The target is ribosomal silencing factor RsfS.

Target sequence: MAIAGKELAIACARAAEEIQAEDICVLDLTGVSTLTDFMVVCSGTSLPHLKAVMRDVEKDVIEKFATSPAQAEGGSDSRWMVLDYIDVMVHVMHQELRDLYGLEDLWAEGKEVEWQDTAE

Starting minibinder sequence: SLDETIRELERAAAAAAGSPDVRRRLERAVRVFRKIRAIVRSGLSRKEKVRRVMERQKELEGDAAEARKRADLRELLRLIKKAIFYALAEIFER

Folding the sequences together gives this model.
């Protein structure tokens, strides 16, 4: 079944966690941005890991929810990659770029969404 | 790249001659991203460039909102997001 919105964002975050992406957060941008509704941001410290995160998130979401991104940006040598699901955008960033950007300032207006599934 | 994405917007605007509303929105995006390109390539600090790019792209908020609802504007939305990505990427790569 196709998945969208907040549920899709949470699914992306959980997939990133499975491949051990770091500093994963989900932001609700409704009322803040007209470009998308939710943003998932996650990081890693090596290009091979970043590529694996992007690939595994895409694969997991396709396999579990039959949902493919509308576009993807960032080449194999890029330290910043994007999966665009229209209403959800996933940013996979090298930690160094995330720290340099002060990423919190860029999307500071977004409201954090609880995405981790606790054992309850 | 940012230059290539602006050219994509220009070509899309030219191809939309039969849809005046779509064409006008694409042409507005071209104008906005040309301004953004000037900001990216200015002598401003990286932080100020980001601030101005994010502020300037808000000129397209109405177009983006409409494109979320209309299939005939899907390419506009795609190109707006692509152009923002490459604008920010160029700021940080340089």
């Amino acid at each position: 079944m196709a998945i969208a919105g907040k549920e899709l964002a949470i699914a992306c975050a959980r997939a990133a966690e499975e491949i051990q992406a770091e500093d994963i957060c989900v932001l609700d941008l409704t009322g803040v941005s007209t470009l998308t509704d939710f943003m998932v941001v996650c990081s890693g410290t090596s290009l091979p890991h970043l590529k694996a995160v992007m690939r595994d998130v895409e694969k997991d979401v396709i396999e579990k929810f039959a949902t493919s991104p509308a576009q993807a940006e960032g080449g194999s040598d890029s330290r910043w990659m994007v999966l665009d699901y229209i209403d959800v955008m996933v940013h996979v960033m090298h930690q160094e770029l995330r720290d340099l950007y002060g990423l919190e300032d860029l999307w500071a207006e977004g409201k954090e969404v609880e995405w981790q599934d606790t054992a309850e | 790249s940012l230059d290539e994405t602006i050219r994509e917007l220009e070509r899309a605007a030219a191809a939309a001659a039969g849809s005046p509303d779509v064409r006008r929105r694409l042409e507005r995006a071209v104008r906005v991203f040309r301004k953004i390109r000037a900001i990216v390539r200015s002598g401003l600090s990286r932080k100020e460039k980001v601030r101005r790019v994010m502020e300037r792209q808000k000129e397209l908020e109405g177009d983006a909102a409409e494109a979320r609802k209309r299939a005939d504007l899907r390419e506009l939305l795609r190109l707006i997001k692509k152009a923002i990505f490459y604008a920010l990427a160029e700021i940080f790569e340089r």

All structures and binding changes described here came from a structure prediction model, and none was measured.

## Variant 1

The model's output for Ala64Thr with Ala89Lys was improved binding. On the binder's third helix, Ala64 had rested against target Thr34. Threonine kept that contact, hydrogen-bonded to Thr34 and also reached Leu35, a plausible fit for a small side chain with both a hydroxyl and a methyl group. Lys89, on the fourth helix, only grazed target Gly74, Ser78 and Trp80, and binder Arg68 lost its hydrogen bond to the Thr34 backbone. The contacts pointed toward Thr64, though neither mutation was tested alone. Both were carried forward as the working design.

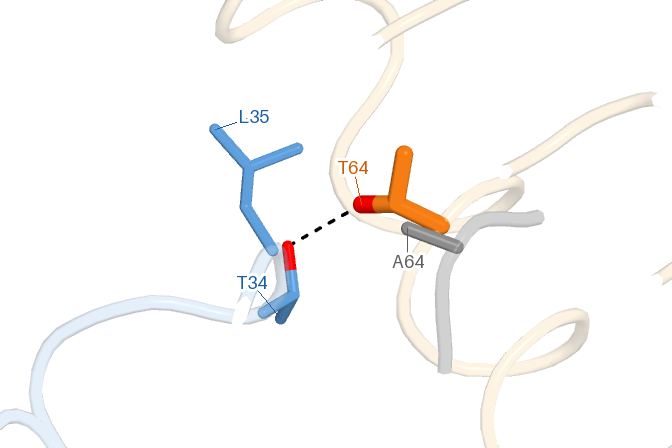
Ala64Thr beside target Thr34 and Leu35, with the old side chain in gray, the new one in orange and target residues in blue. In every panel, a dashed line is a polar contact in that particular model; the description keeps to bonds found in a majority of the models.

## Variant 2

After Met54Thr and Phe85Asp, the predicted affinity was far lower. Met54, on the third helix, had touched target Leu106, whereas threonine made no lasting contact. Phe85, on the fourth, had lain across target Glu73, Gly74, Trp80 and Val82, but aspartate merely brushed Val82. Binder Tyr86 also lost its hydrogen bond to Glu73. Putting a short acid on a largely hydrophobic patch, near a glutamate, was probably costly. The pair was discarded.

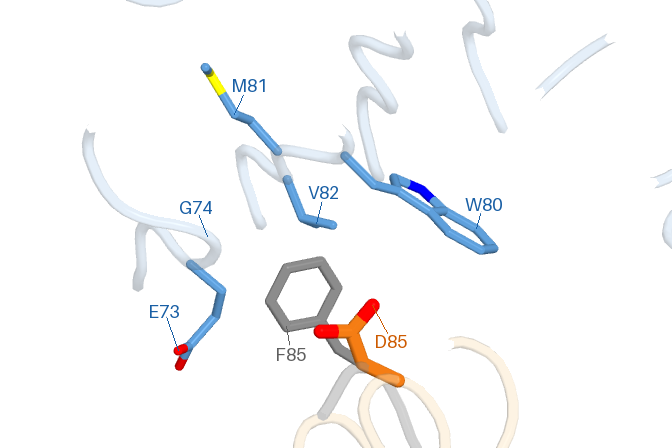
Phe85Asp with target Glu73, Gly74, Trp80, Met81 and Val82.

## Variant 3

In the prediction, Thr64Phe with Ile84Phe appeared to compromise binding severely. Phe64 still touched target Thr34 and Leu35 but could not supply threonine's hydrogen bond, and neighboring binder Ala65 lost contact with Thr34. On the fourth helix, Phe84 met Leu35 just as isoleucine had. The rings gained no new partners and may have crowded this target loop. Neither was kept.

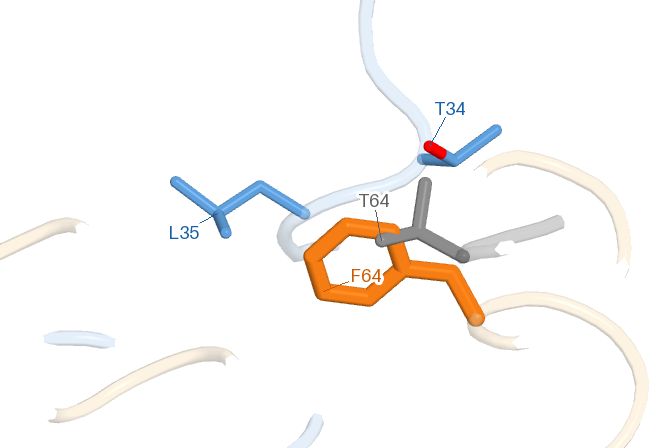
Thr64Phe with target Thr34 and Leu35.

## Variant 4

For Glu93Ser, the model returned essentially unaltered binding. Glu93, near the end of the fourth helix, had only skimmed target Ser78 and Arg79, and serine had no consistent partner. Elsewhere, binder Arg74 picked up a contact with target Ile86. The glutamate seemed to contribute little, and the working design stayed as it was.

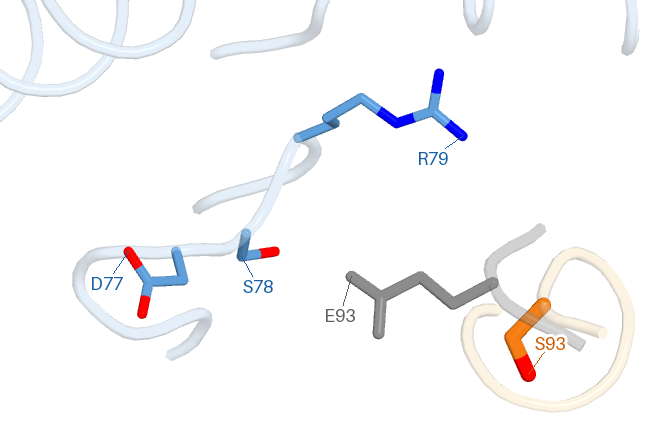
Glu93Ser near target Asp77, Ser78 and Arg79.

## Variant 5

With Arg68Leu and Tyr86Lys, the computed affinity dropped sharply. From the third helix, Arg68 had lain against target Thr36 and formed salt bridges with Asp37 and Asp87. Leucine, shorter and uncharged, made only glancing contacts nearby. On the fourth helix, Lys86 replaced tyrosine's hydrogen bond and packing against target Glu73 with a salt bridge. Leaving the aspartates without their positive partner was a likely cause of the drop, and the variant was set aside.

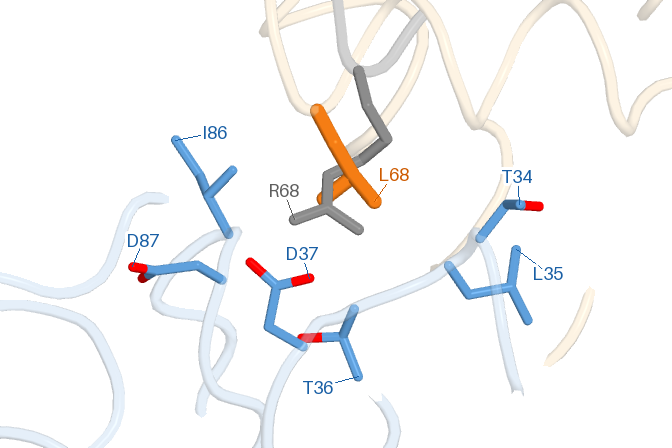
Arg68Leu with target Thr34, Leu35, Thr36, Asp37, Ile86 and Asp87.

## Variant 6

Thr64Phe combined with Lys81Arg appeared to weaken predicted binding greatly. The model could not place this binder with confidence, so its new contacts could not be read. Previously, Thr64 had hydrogen-bonded to target Thr34. Lys81, on the fourth helix, had formed a salt bridge with target Asp84, hydrogen-bonded to the backbone of Leu35 and Ile86, and touched Met89. Enlarging both residues around Leu35 may have spoiled a close fit. Both mutations were dropped.

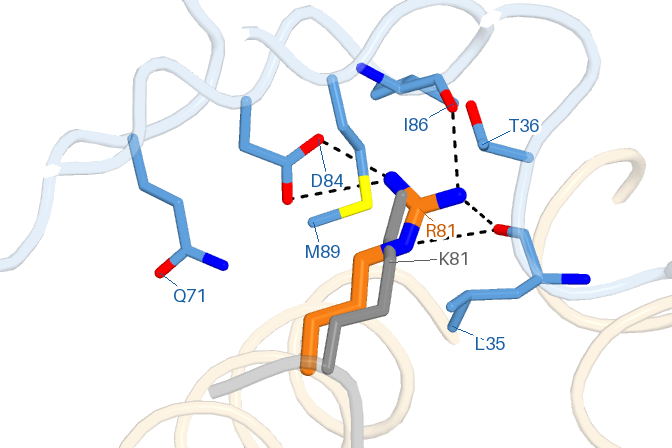
Lys81Arg with target Leu35, Thr36, Gln71, Asp84, Ile86 and Met89.

## Variant 7

The model's result for Lys47Ile with Lys89Arg was impaired binding. Lys47, on the third helix, had leaned on target Tyr101, and isoleucine lost that contact. Arg89 skimmed target Gly74, Ser78 and Trp80 as lysine had, while binder Arg68 regained its hydrogen bond to the Thr34 backbone. These small shifts did not clearly explain the decline. The working design kept both lysines.

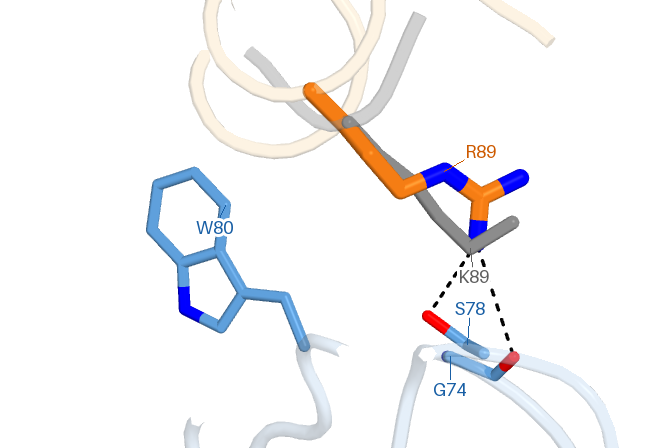
Lys89Arg near target Gly74, Ser78 and Trp80.

## Variant 8

After Lys47Arg alone, the expected affinity was about the same. Arginine preserved the positive charge but made no steady contact with the target. Lysine's contact with target Tyr101 therefore seemed dispensable, which suggested that its loss alone had not caused the decline in variant 7. The mutation was not adopted.

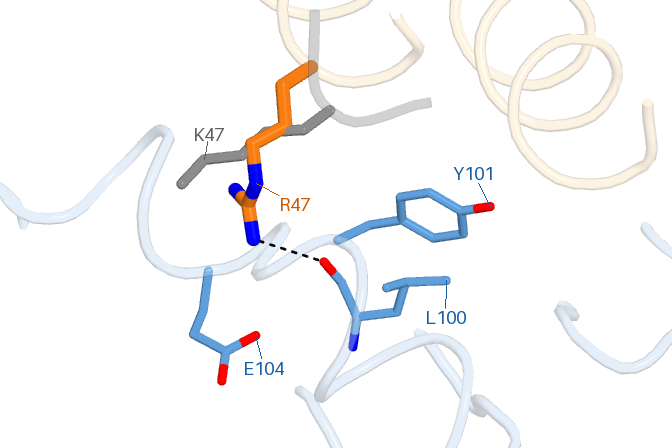
Lys47Arg near target Leu100, Tyr101 and Glu104.

## Variant 9

According to the model, Lys81Arg with Lys89Arg appeared to reduce binding. Arg81 retained the salt bridge to target Asp84 and the backbone hydrogen bonds to Leu35 and Ile86, with its packing shifted from Asp84 to Ile86. Arg89 now hydrogen-bonded to target Ser78 and the Gly74 backbone and lay against Trp80. The contacts looked richer and so did not account for the outcome. Arg89 was shared with variant 7 and Arg81 with variant 6, leaving either open to suspicion. Neither was retained.

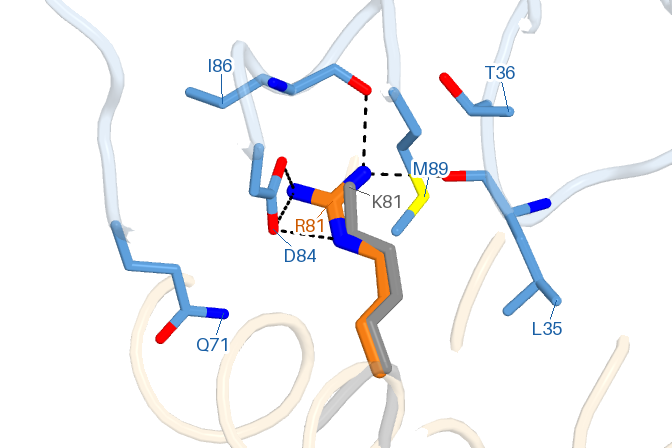
Lys81Arg among target Leu35, Thr36, Gln71, Asp84, Ile86 and Met89.

## Variant 10

Modelling Lys47Ala with Arg68Leu gave much weaker binding. Ala47 no longer reached target Tyr101. Leu68 settled against target Thr34, and the salt bridges to Asp37 and Asp87 disappeared. Since the Tyr101 contact had seemed expendable and Leu68 had also featured in variant 5, the missing arginine was the likelier cause. The working design was unchanged.

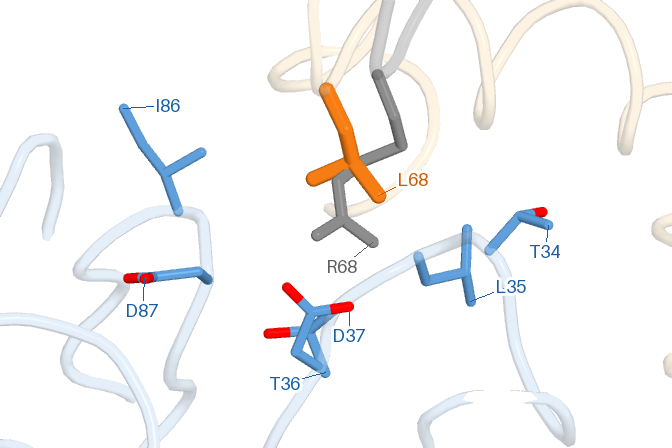
Arg68Leu beside target Thr34, Leu35, Thr36, Asp37, Ile86 and Asp87.

## Variant 11

Following Leu77Tyr and Phe85Leu, the predicted affinity was lower. Leu77, on the fourth helix, had hardly reached target Leu35, whereas tyrosine hydrogen-bonded to the backbone of Leu35 and Ile86. Binder Lys81 meanwhile lost its own bond to Ile86 and its packing on Leu35, and Thr64 lost its bond to target Thr34. The tyrosine may have competed for a site that was already occupied. Leu85 kept target Glu73, Trp80 and Val82 but not Gly74, covering less than phenylalanine had. The pair was not kept.

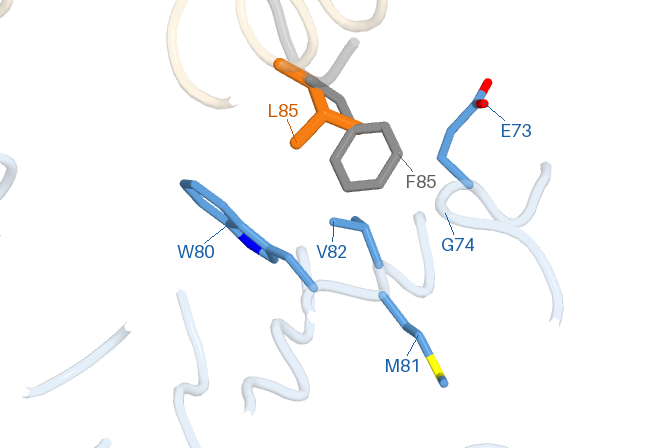
Phe85Leu with target Glu73, Gly74, Trp80, Met81 and Val82.

## Variant 12

Arg68Gln with Lys82Asp appeared to cut computed binding substantially. Gln68 hydrogen-bonded to the backbone of target Thr34 but could not replace the salt bridges to Asp37 and Asp87. On the fourth helix, Lys82 had rested on target Glu73. Aspartate found a hydrogen bond to Gln71 but brought its negative charge close to that glutamate. Both mutations removed positive charge facing acidic residues, which probably outweighed the new hydrogen bonds. They were discarded.

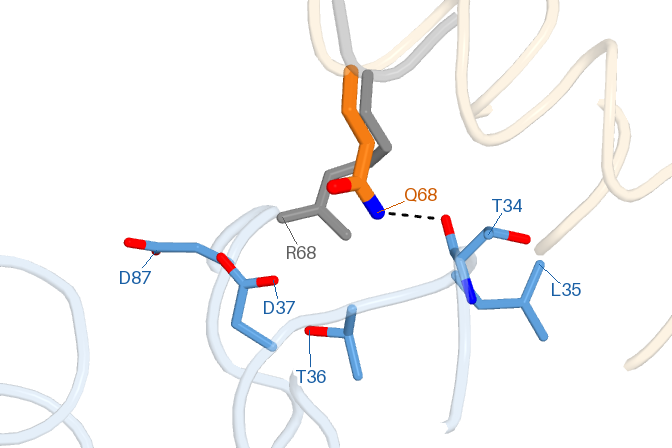
Arg68Gln with target Thr34, Leu35, Thr36, Asp37 and Asp87.

## Variant 13

For Arg78Ile with Glu93Leu, the model reported stronger binding. Arg78, on the fourth helix, had hydrogen-bonded to target Gln71. Isoleucine gave up that bonding but packed against both Gln71 and Ile86. Leu93 reached target Leu97, where glutamate had only brushed Ser78 and Arg79. Because serine at 93 had changed little, added hydrophobic contact seemed a better explanation than removal of the acid, though the two mutations could not be separated. This variant became the working design.

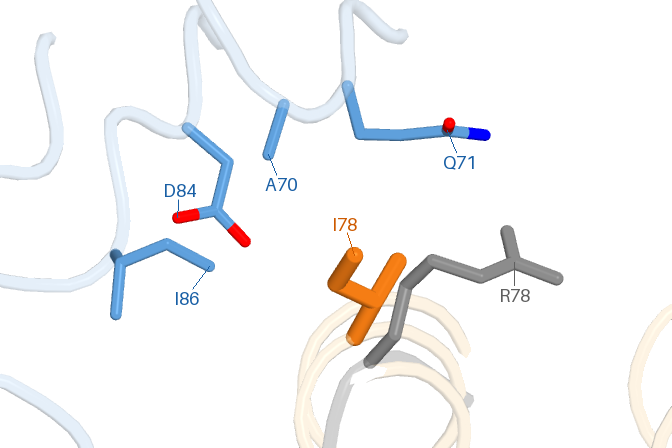
Arg78Ile with target Ala70, Gln71, Asp84 and Ile86.

## Variant 14

After Leu88Tyr, the modelled affinity was higher. Leu88, on the fourth helix, had touched target Trp80, and the longer aromatic side chain spanned both Trp80 and Leu106. Binder Phe85 gained contact with target Met81 and Lys89 hydrogen-bonded to the Trp80 backbone, while Phe92 lost a backbone hydrogen bond with target Tyr101. The gain belonged to this single mutation and probably came from fuller coverage of the hydrophobic surface. Tyr88 joined the working design.

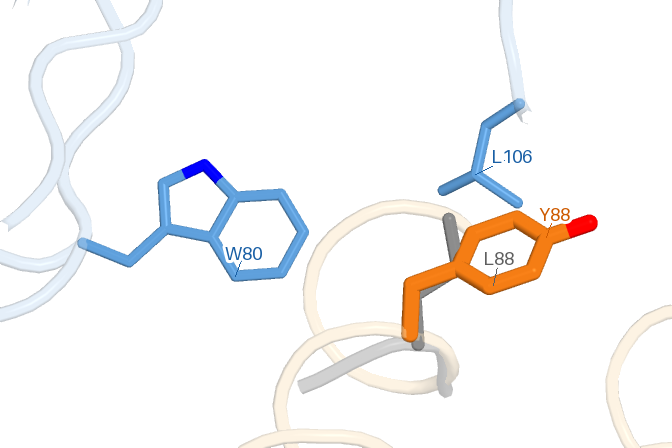
Leu88Tyr with target Trp80 and Leu106.

## Variant 15

In the model, Arg68Tyr with Phe85Ile appeared to damage binding heavily. Tyr68 lay against target Thr36, Asp37 and Asp87 and hydrogen-bonded to the Asp37 backbone, but had no charge for salt bridges. Ile85 held only target Val82, giving up Glu73, Gly74, Trp80 and Met81. The loss of charge pairing and the shrunken hydrophobic contact could each have contributed. Neither mutation was carried forward.

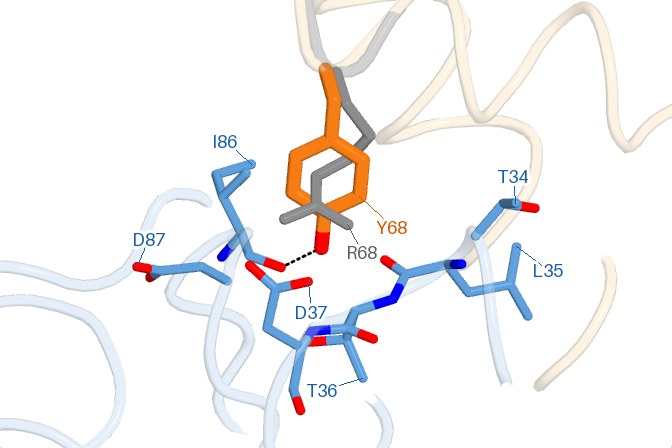
Arg68Tyr with target Thr34, Leu35, Thr36, Asp37, Ile86 and Asp87.

## Variant 16

The prediction for Lys35Glu with Lys82Arg was improved binding. Position 35, on the binder's second helix, had no steady target contact before or after. Arg82 kept lysine's packing and salt bridge with target Glu73 and added a hydrogen bond to Gln71, as its broader guanidinium group would allow. Binder Tyr86 gained a bond to the target Gly74 backbone, while Ile78 lost contact with target Ile86. Arg82 was the more obvious contributor, though an indirect effect of Glu35 remained possible. Both were kept.

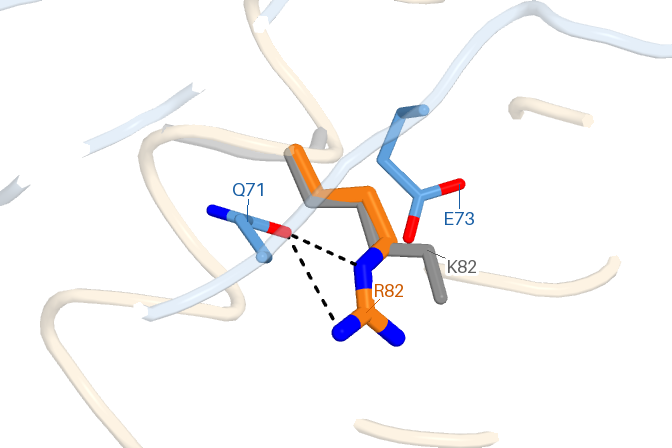
Lys82Arg with target Gln71 and Glu73.

## What the predictions favored

Variant 16 was the best design overall, with a confidently modelled interface and far better predicted binding than the start. It carried Lys35Glu, Ala64Thr, Arg78Ile, Lys82Arg, Leu88Tyr, Ala89Lys and Glu93Leu.

Final sequence: SLDETIRELERAAAAAAGSPDVRRRLERAVRVFREIRAIVRSGLSRKEKVRRVMERQKELEGDTAEARKRADLRELLILIKRAIFYAYKEIFLR

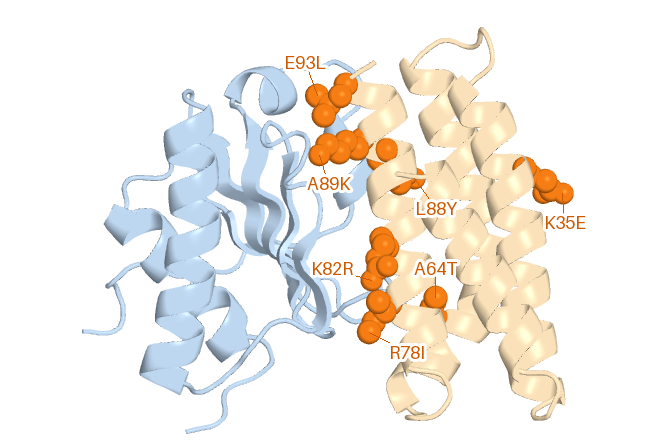
The final complex, with the target in pale blue, the binder in pale orange and side chains that differ from the start as orange spheres.

The binder's third and fourth helices carried the interface. Against the target's acidic residues, the predictions favored positive side chains: Arg68 for Asp37 and Asp87, Lys81 for Asp84 and the nearby backbone, and Arg82 for Glu73 and Gln71. Against the hydrophobic surface around target Trp80, Val82 and Leu106, they favored aromatic rings at binder positions 85 and 88, with Phe92 and Leu93 extending the contact toward target Leu100 and Leu97. A small, hydrogen-bonding Thr64 suited the target's Thr34 loop, and the best design also had Ile78 against target Gln71 and Lys89 bonded to the backbone around Trp80.

The predictions disfavored variants with an uncharged residue at 68, a smaller one at 85, an acid at 82 or 85, bulky rings at 64, 77 or 84 near target Leu35, or arginine at 81 or 89. All of these came in paired mutations, so their individual costs remained inferences. Extra hydrogen bonds did not ensure better predicted binding, particularly when they came at the expense of a salt bridge or an existing contact.